Side-chain choices for a minibinder against a DUF3081 domain-containing protein

The target, a DUF3081 domain-containing protein: MKNELDAKLLLKVFDLIYQKGEDFEDGKLYQGITAFSDIDGYTIYLKGNGVLLRFGFHNTYHLDYEHSKLKDVFMSKLESLVKEVD

The starting binder, 92 residues long: SQYAKDKQLYKNIVLAQTRIRIGIVEYGEAMSAKASDKAINDILNKIAGLQKELDKLYKAARKSPKLKAMGESGEKFMKYVKAELDAIDAAN

The predicted pose of the binder on its target:
Amino acid sequence: MKNELDAKLLLKVFDLIYQKGEDFEDGKLYQGITAFSDIDGYTIYLKGNGVLLRFGFHNTYHLDYEHSKLKDVFMSKLESLVKEVD
Amino acid sequence: SQYAKDKQLYKNIVLAQTRIRIGIVEYGEAMSAKASDKAINDILNKIAGLQKELDKLYKAARKSPKLKAMGESGEKFMKYVKAELDAIDAAN
């Protein structure tokens, strides 16, 4: 169930959002997805559609969501953004 | 302005850190696939180059009142990079 998209592609999406996104709070917003980090830049996050993705140790990631439907929409949006990654 | 400089510095630090993380994943993939010595060394050289860039950015961050804590946390991030690379080495 976890890691439907691999961690490398998600990191590239994070990079894309940080390059192309507009400022939003302490991070970047691009096409409905917010990319941000904690104060030391060590833990990084993607957020949208009521879902929070946190990058963990060993280049894994964890999703926090109320309903699987929200997760499915969120992951579908990330897959769309992957197509913009060079 | 100092505000604009700090925002650009923060952005560049986060991007460099992210690109190092991508390099670590690439290293793990190459090691698992038993890629050539050249391919593996190219990935390691890319990571090392990004670490040198990031060290310069941390130095600049330590001089910024707003980003000083981020600059001072750079040692923690570099230890994380070493730990991840060592773990990949041990697994392969």

The site includes a target helix on which Leu11, Phe14 and Tyr18 lie among the charged Lys8, Lys12 and Asp15, together with loops around target Tyr42 and Phe57. Binder helix 1 runs against the target helix, and binder helix 4 meets the loops.

All structures and binding effects here are computed, and none has been measured. Each trial is compared with the parent, meaning the best design so far. Residues belong to the binder unless marked as the target's.

1. Should we expect p.Leu15Ala/p.Arg21Phe to leave binding intact, or change it? Change it, for the worse, the prediction says. On helix 1, Leu15 rests against target Asp15, Tyr18 and Gln19, whereas alanine only grazes that tyrosine. Phe21 keeps arginine's contact with target Leu11 but cannot donate its hydrogen bond to the backbone of target Tyr42. Either loss could be responsible.

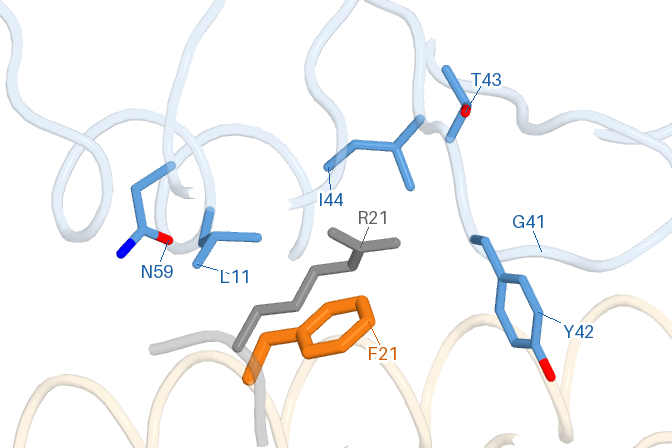
Close-up of p.Arg21Phe, with the old side chain gray, the new one orange, and target residues including Leu11 and Tyr42 blue. Each close-up shows one of several predicted models, with close polar atoms joined by dashes; only those that persist from model to model count as bonds in the text.

2. If p.Leu15Met goes into the binder, is the modelled complex more or less stable? About equally stable. Methionine holds on to target Tyr18 but gives up target Asp15 and Gln19. A long nonpolar side chain against the ring seems an adequate substitute, and the parent stays.

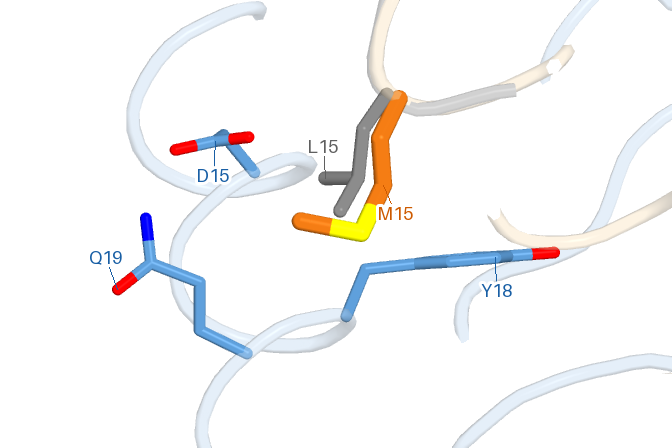
The p.Leu15Met mutation beside target Asp15, Tyr18 and Gln19.

3. Which word fits the predicted binding of p.Val14Pro/p.Arg21Tyr: stronger or weaker? Weaker. Val14 touches target Phe14 and Tyr18, while proline keeps only the latter and may also strain helix 1. Tyr21 stays against target Leu11 without the bond to the backbone of target Tyr42. The two effects cannot be separated.

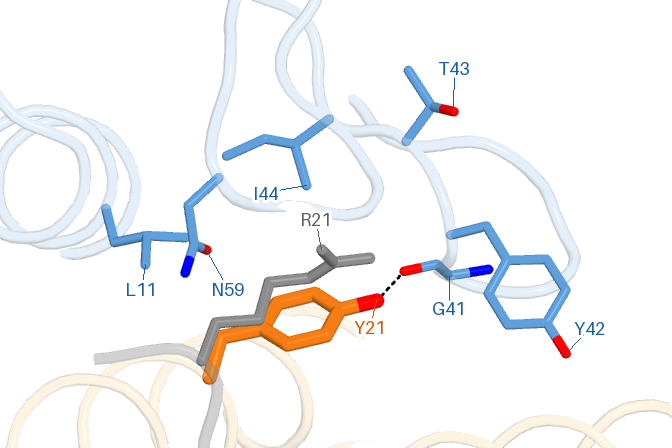
The p.Arg21Tyr mutation near target Leu11, Gly41 and Tyr42.

4. Is p.Lys7Tyr/p.Thr18Leu expected to preserve binding, or alter it? Alter it, with a worse predicted result. On helix 1, Tyr7 trades a salt bridge with target Asp23 for packing on target Asp23 and Asp26 and a hydrogen bond to the backbone of target Gly27. Leu18 adds target Leu11 and Asp15 to threonine's contact with target Phe14. The extra packing may not repay the lost charge pair, or the contacts that helix 4 loses with target Asp40 and Tyr42.

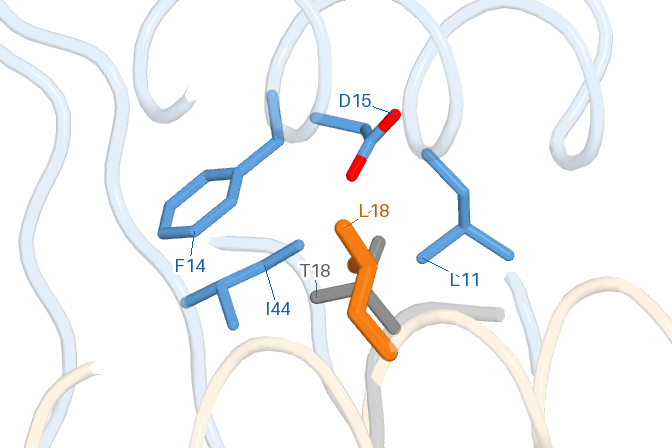
The p.Thr18Leu mutation among target Leu11, Phe14, Asp15 and Ile44.

5. With p.Tyr80Trp, would the computed complex be more or less stable? About as stable as before. On helix 4, the larger ring moves from target Tyr42 to target Phe57, while Phe77 takes up contact with the vacated tyrosine. This looks like an even exchange, and it is not kept.

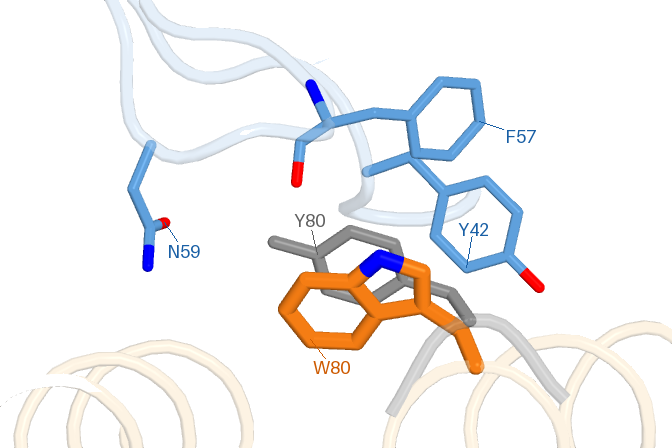
The p.Tyr80Trp mutation with target Tyr42, Phe57 and Asn59.

6. Is predicted binding stronger or weaker for p.Arg21Glu? Weaker. Glutamate scarcely reaches target Leu11 and loses the hydrogen bond to the backbone of target Tyr42. It also brings negative charge toward the loop bearing target Asp38 and Asp40, which may add to the cost.

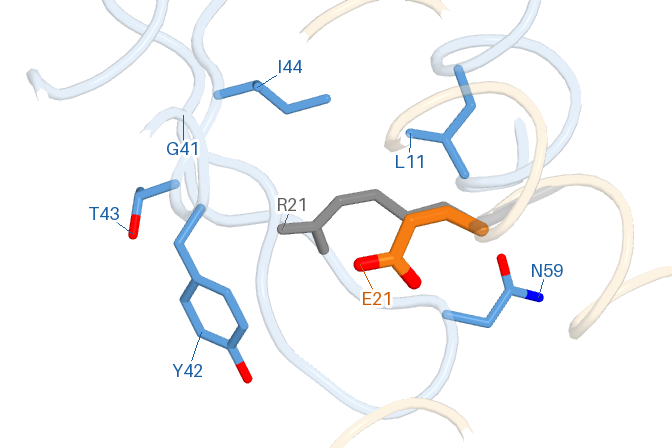
The p.Arg21Glu mutation facing target Leu11, Gly41 and Tyr42.

7. Should we expect p.Arg21Leu to leave binding as it is, or change it? Change it, and the prediction is worse. Leucine lies against target Leu11 and Phe57 but offers no hydrogen bond to target Tyr42, and Lys76 loses its salt bridge with target Asp40. Nonpolar contact alone apparently does not replace arginine.

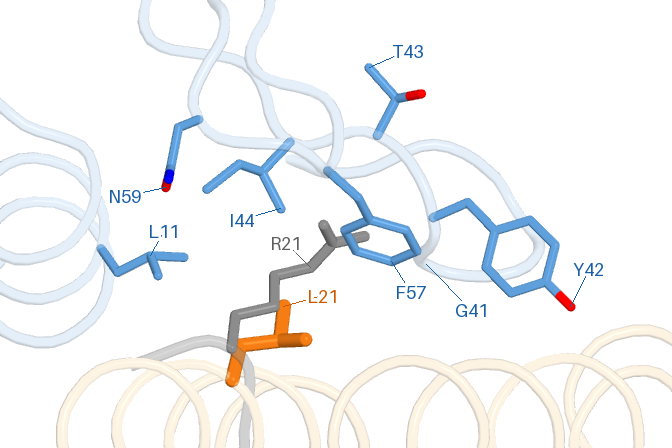
The p.Arg21Leu mutation with target Leu11, Tyr42 and Phe57.

8. If the binder carries p.Val14Glu/p.Arg21Ile, is the predicted complex more or less stable? Far less stable. The variant has no reliable modelled placement, so its contacts cannot explain the result. Plausibly, a charge is unwelcome where valine meets target Phe14 and Tyr18, and isoleucine lacks arginine's hydrogen bonding.

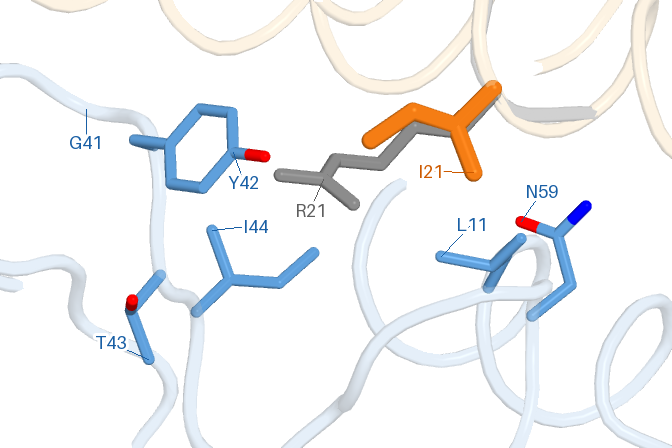
The p.Arg21Ile mutation, with the variant laid onto the parent's pose, near target Leu11 and Tyr42.

9. Stronger or weaker: how is p.Arg21Gln/p.Lys76Asn predicted to bind? Neither; about equally. Gln21 only brushes target Leu11 and Tyr42, and Asn76 on helix 4 gives up the salt bridge with target Asp40. Meanwhile Gln17 bonds to the backbone of target Gly41 and leans on target Tyr42, perhaps compensating. Arg21 is thus replaceable in this combination, though the parent stays.

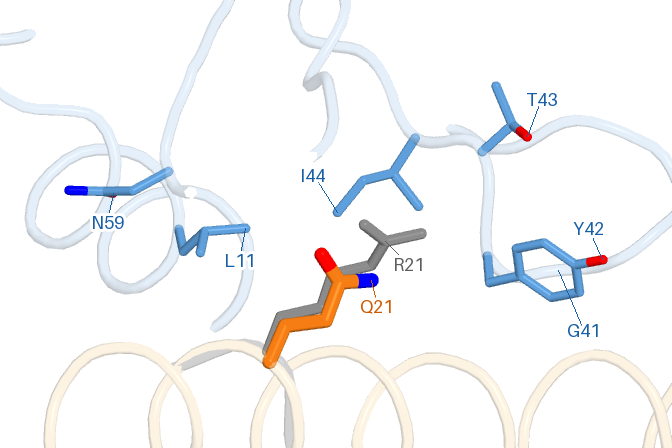
The p.Arg21Gln mutation beside target Leu11, Gly41 and Tyr42.

10. Would p.Thr18Arg/p.Arg19Asn leave modelled binding intact, or change it? Change it, much for the worse. Arg18 meets target Leu11 and Asp15 in place of target Phe14, and Asn19 loses the salt bridge with target Asp15. Leu15, Ile22 and Glu29 also shed packing contacts, which suggests that the pair unsettles much of helix 1.

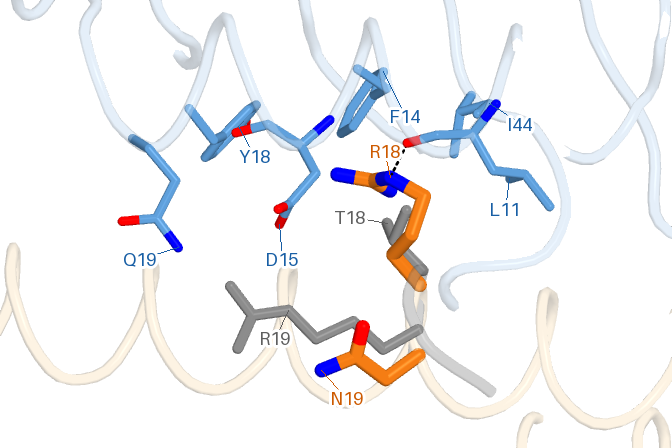
The p.Thr18Arg/p.Arg19Asn pair opposite target Leu11, Phe14 and Asp15.

11. Does p.Lys11Trp make the computed complex more or less stable? It stays about equally stable. Lys11 on helix 1 hardly meets target Tyr18 and Gln19, whereas tryptophan settles against target Tyr18 and Lys28. Salt bridges to target Asp23 and Asp40 disappear elsewhere, possibly cancelling the gain, and the mutation is not kept.

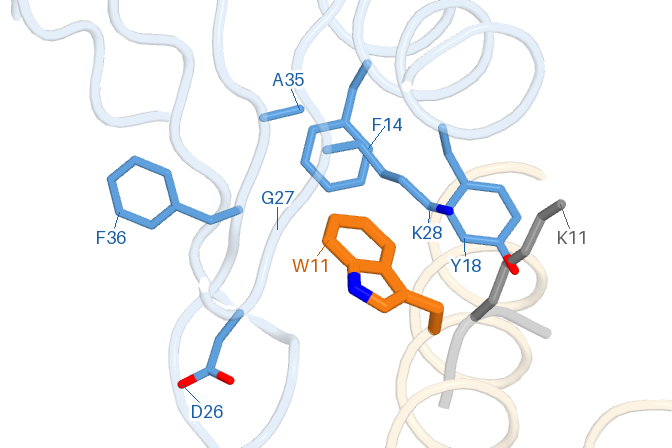
The p.Lys11Trp mutation near target Phe14, Tyr18 and Lys28.

12. Which describes the expected binding of p.Lys11His, stronger or weaker? Neither; it is about equal. Histidine reaches target Tyr18, Gly27 and Lys28, but Leu15 loses target Tyr18 and helix 4 loses target Asp40 and Tyr42. Contact seems merely redistributed, and the parent stays.

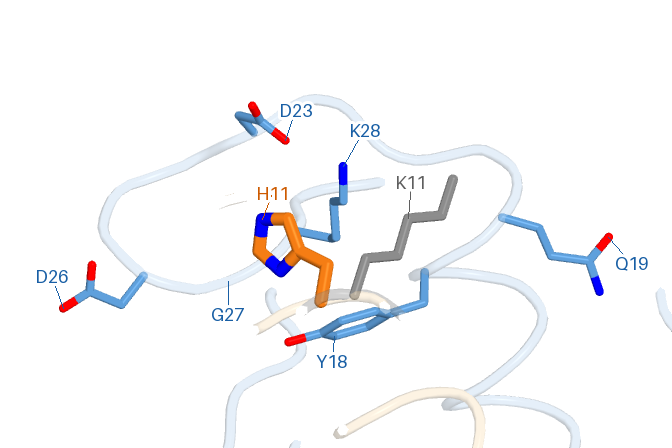
The p.Lys11His mutation with target Tyr18, Gly27 and Lys28.

13. Should we expect p.Ile22Asp/p.Tyr80Ile to preserve binding, or change it? The predicted change is for the worse. Ile22 on helix 1 covers target Leu11 and Lys12, while aspartate has only a salt bridge with that lysine. Ile80 keeps target Tyr42 and adds target Phe57. Losing nonpolar cover at position 22 is a plausible cost, but neither mutation is tested alone.

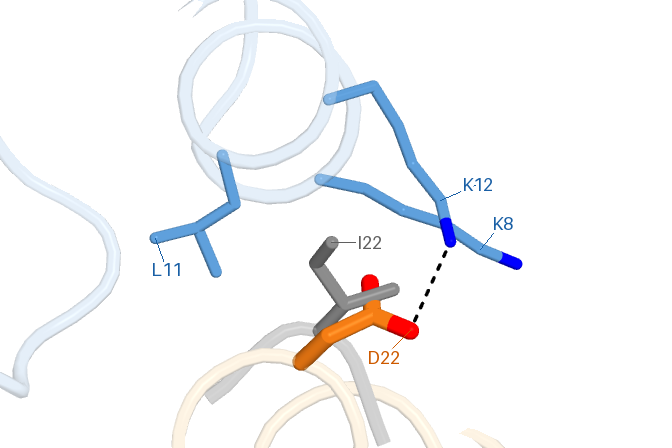
The p.Ile22Asp mutation beside target Lys8, Leu11 and Lys12.

14. If p.Arg21Val goes in, is the modelled complex more or less stable? Less stable. Like leucine, valine touches target Leu11 and Phe57 and forfeits the bond to the backbone of target Tyr42. This again suggests that a purely nonpolar side chain leaves the loop's backbone poorly served.

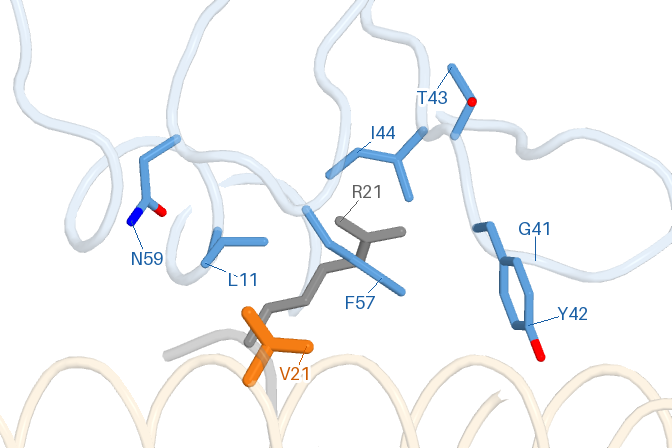
The p.Arg21Val mutation among target Leu11, Tyr42 and Phe57.

15. Is p.Glu26Ile/p.Glu29Asp predicted to bind more strongly or more weakly? More weakly. Position 26 on helix 1 only skims target Lys8 before and after. The shorter Asp29 keeps the salt bridge with that lysine but no longer lies along it. These modest contact changes do not clearly explain the result.

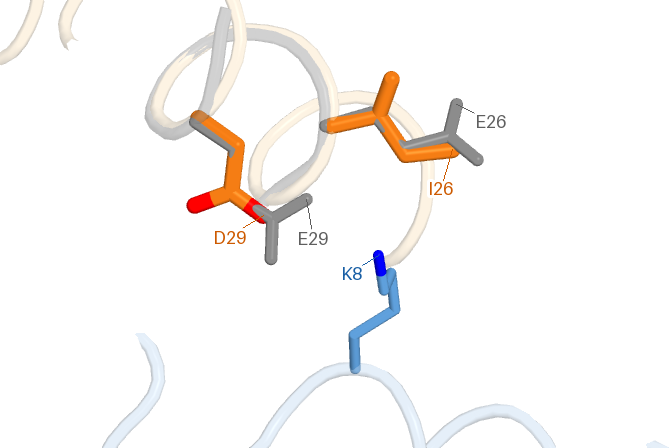
The p.Glu26Ile/p.Glu29Asp pair next to target Lys8.

16. Is p.Asp37Lys/p.Tyr80Arg expected to leave binding intact, or change it? Change it, for the better, in the prediction. Arg80 keeps target Tyr42 and adds target Phe57, and its flat, charged tip suits aromatic neighbors. Arg21 gains target Phe57 and a bond to the backbone of target Gly56. Those contacts also appear in trial 13, so they cannot be the whole explanation. Position 37 on helix 2 has no lasting target contact either way, though added positive charge may suit this acidic target. Neither mutation can take sole credit, and both enter the parent.

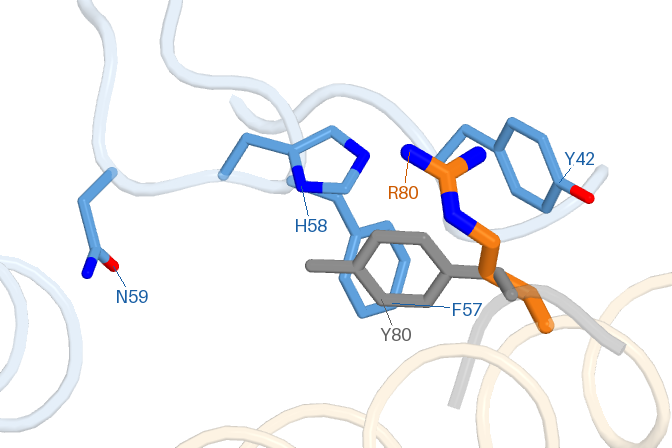
The p.Tyr80Arg mutation with target Tyr42, Phe57 and His58.

17. With p.Lys11Phe added, would the predicted complex be more or less stable? Less stable. In the new parent, Lys11 already rests on target Tyr18. Phenylalanine extends to target Asp23, Gly27 and Lys28, but Leu15 loses target Gln19 and Thr18 loses target Asp15. As with the other rings tried here, local gains seem to carry costs elsewhere.

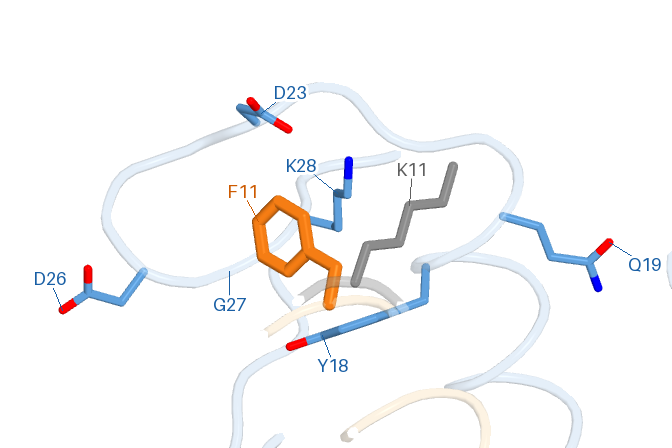
The p.Lys11Phe mutation near target Tyr18, Asp23, Gly27 and Lys28.

18. Which word fits the computed binding of p.Glu72Ile: stronger or weaker? Stronger. Glu72, in a binder loop, has no consistent partner, whereas isoleucine nestles against target Ile39. The nonpolar pairing probably helps, as may removing a negative charge near target Asp38 and Asp40. The mutation joins the parent.

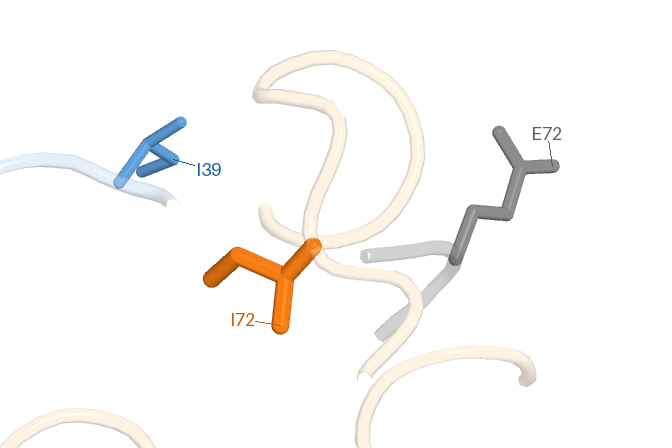
The p.Glu72Ile mutation beside target Ile39, with the earlier binder laid onto the variant's pose.

19. Should we expect p.Met70Phe to leave binding intact, or change it? Leave it intact, by prediction. On helix 3, methionine and phenylalanine both lie against target Ile39. The ring finds no new partner, and the parent stays.

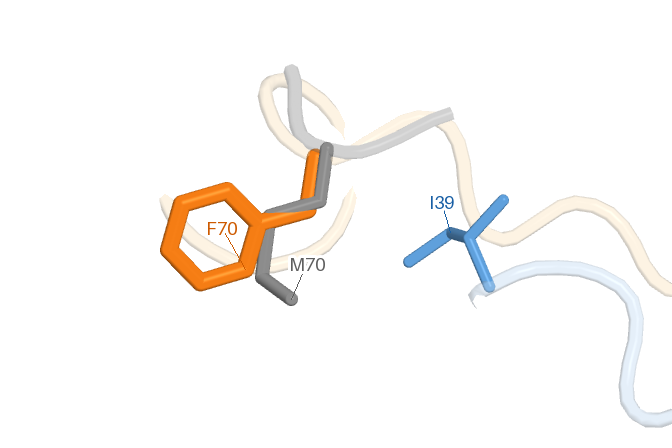
The p.Met70Phe mutation next to target Ile39.

The best design of the series carries p.Asp37Lys/p.Glu72Ile/p.Tyr80Arg. It is predicted to bind far better than the starting design, and its interface is modelled with confidence.

Its sequence: SQYAKDKQLYKNIVLAQTRIRIGIVEYGEAMSAKASKKAINDILNKIAGLQKELDKLYKAARKSPKLKAMGISGEKFMKRVKAELDAIDAAN

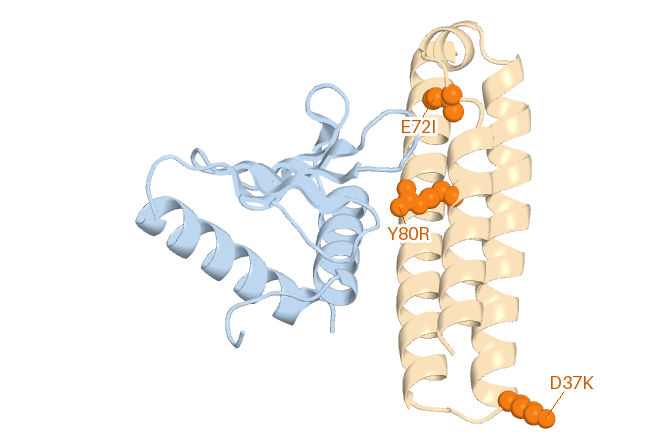
The whole final complex, with the target pale blue, the binder pale orange, and the side chains of p.Asp37Lys/p.Glu72Ile/p.Tyr80Arg as orange spheres.

What does this target want from a binder? The predictions favor a largely nonpolar stripe on helix 1, with Val14, Leu15, Thr18 and Ile22 covering target Leu11, Phe14 and Tyr18. Compact side chains appear to suit positions 14 and 18, and either leucine or methionine serves at 15. Around the stripe, Lys7, Arg19 and Glu29 pair with target Asp23, Asp15 and Lys8, respectively. Most evidence for these positions comes from paired mutations, so their individual weights are uncertain.

Toward the target's loops, the predictions favor arginine at 21, which can both lie against target Leu11 and hydrogen-bond to the backbone. Glutamine is tolerated there in the one combination tried. They also favor nonpolar side chains at 70 and 72 against target Ile39, and Arg80 against target Tyr42 and Phe57, accompanied by Lys37.

The predictions argue against an acidic or purely nonpolar residue at 21 and, less directly, against proline at 14, charge at 14, 18 or 22, and removing the charge at 19. Rings at 11 bring no predicted benefit despite touching more of the target, so weigh each new contact against what the rest of the interface gives up.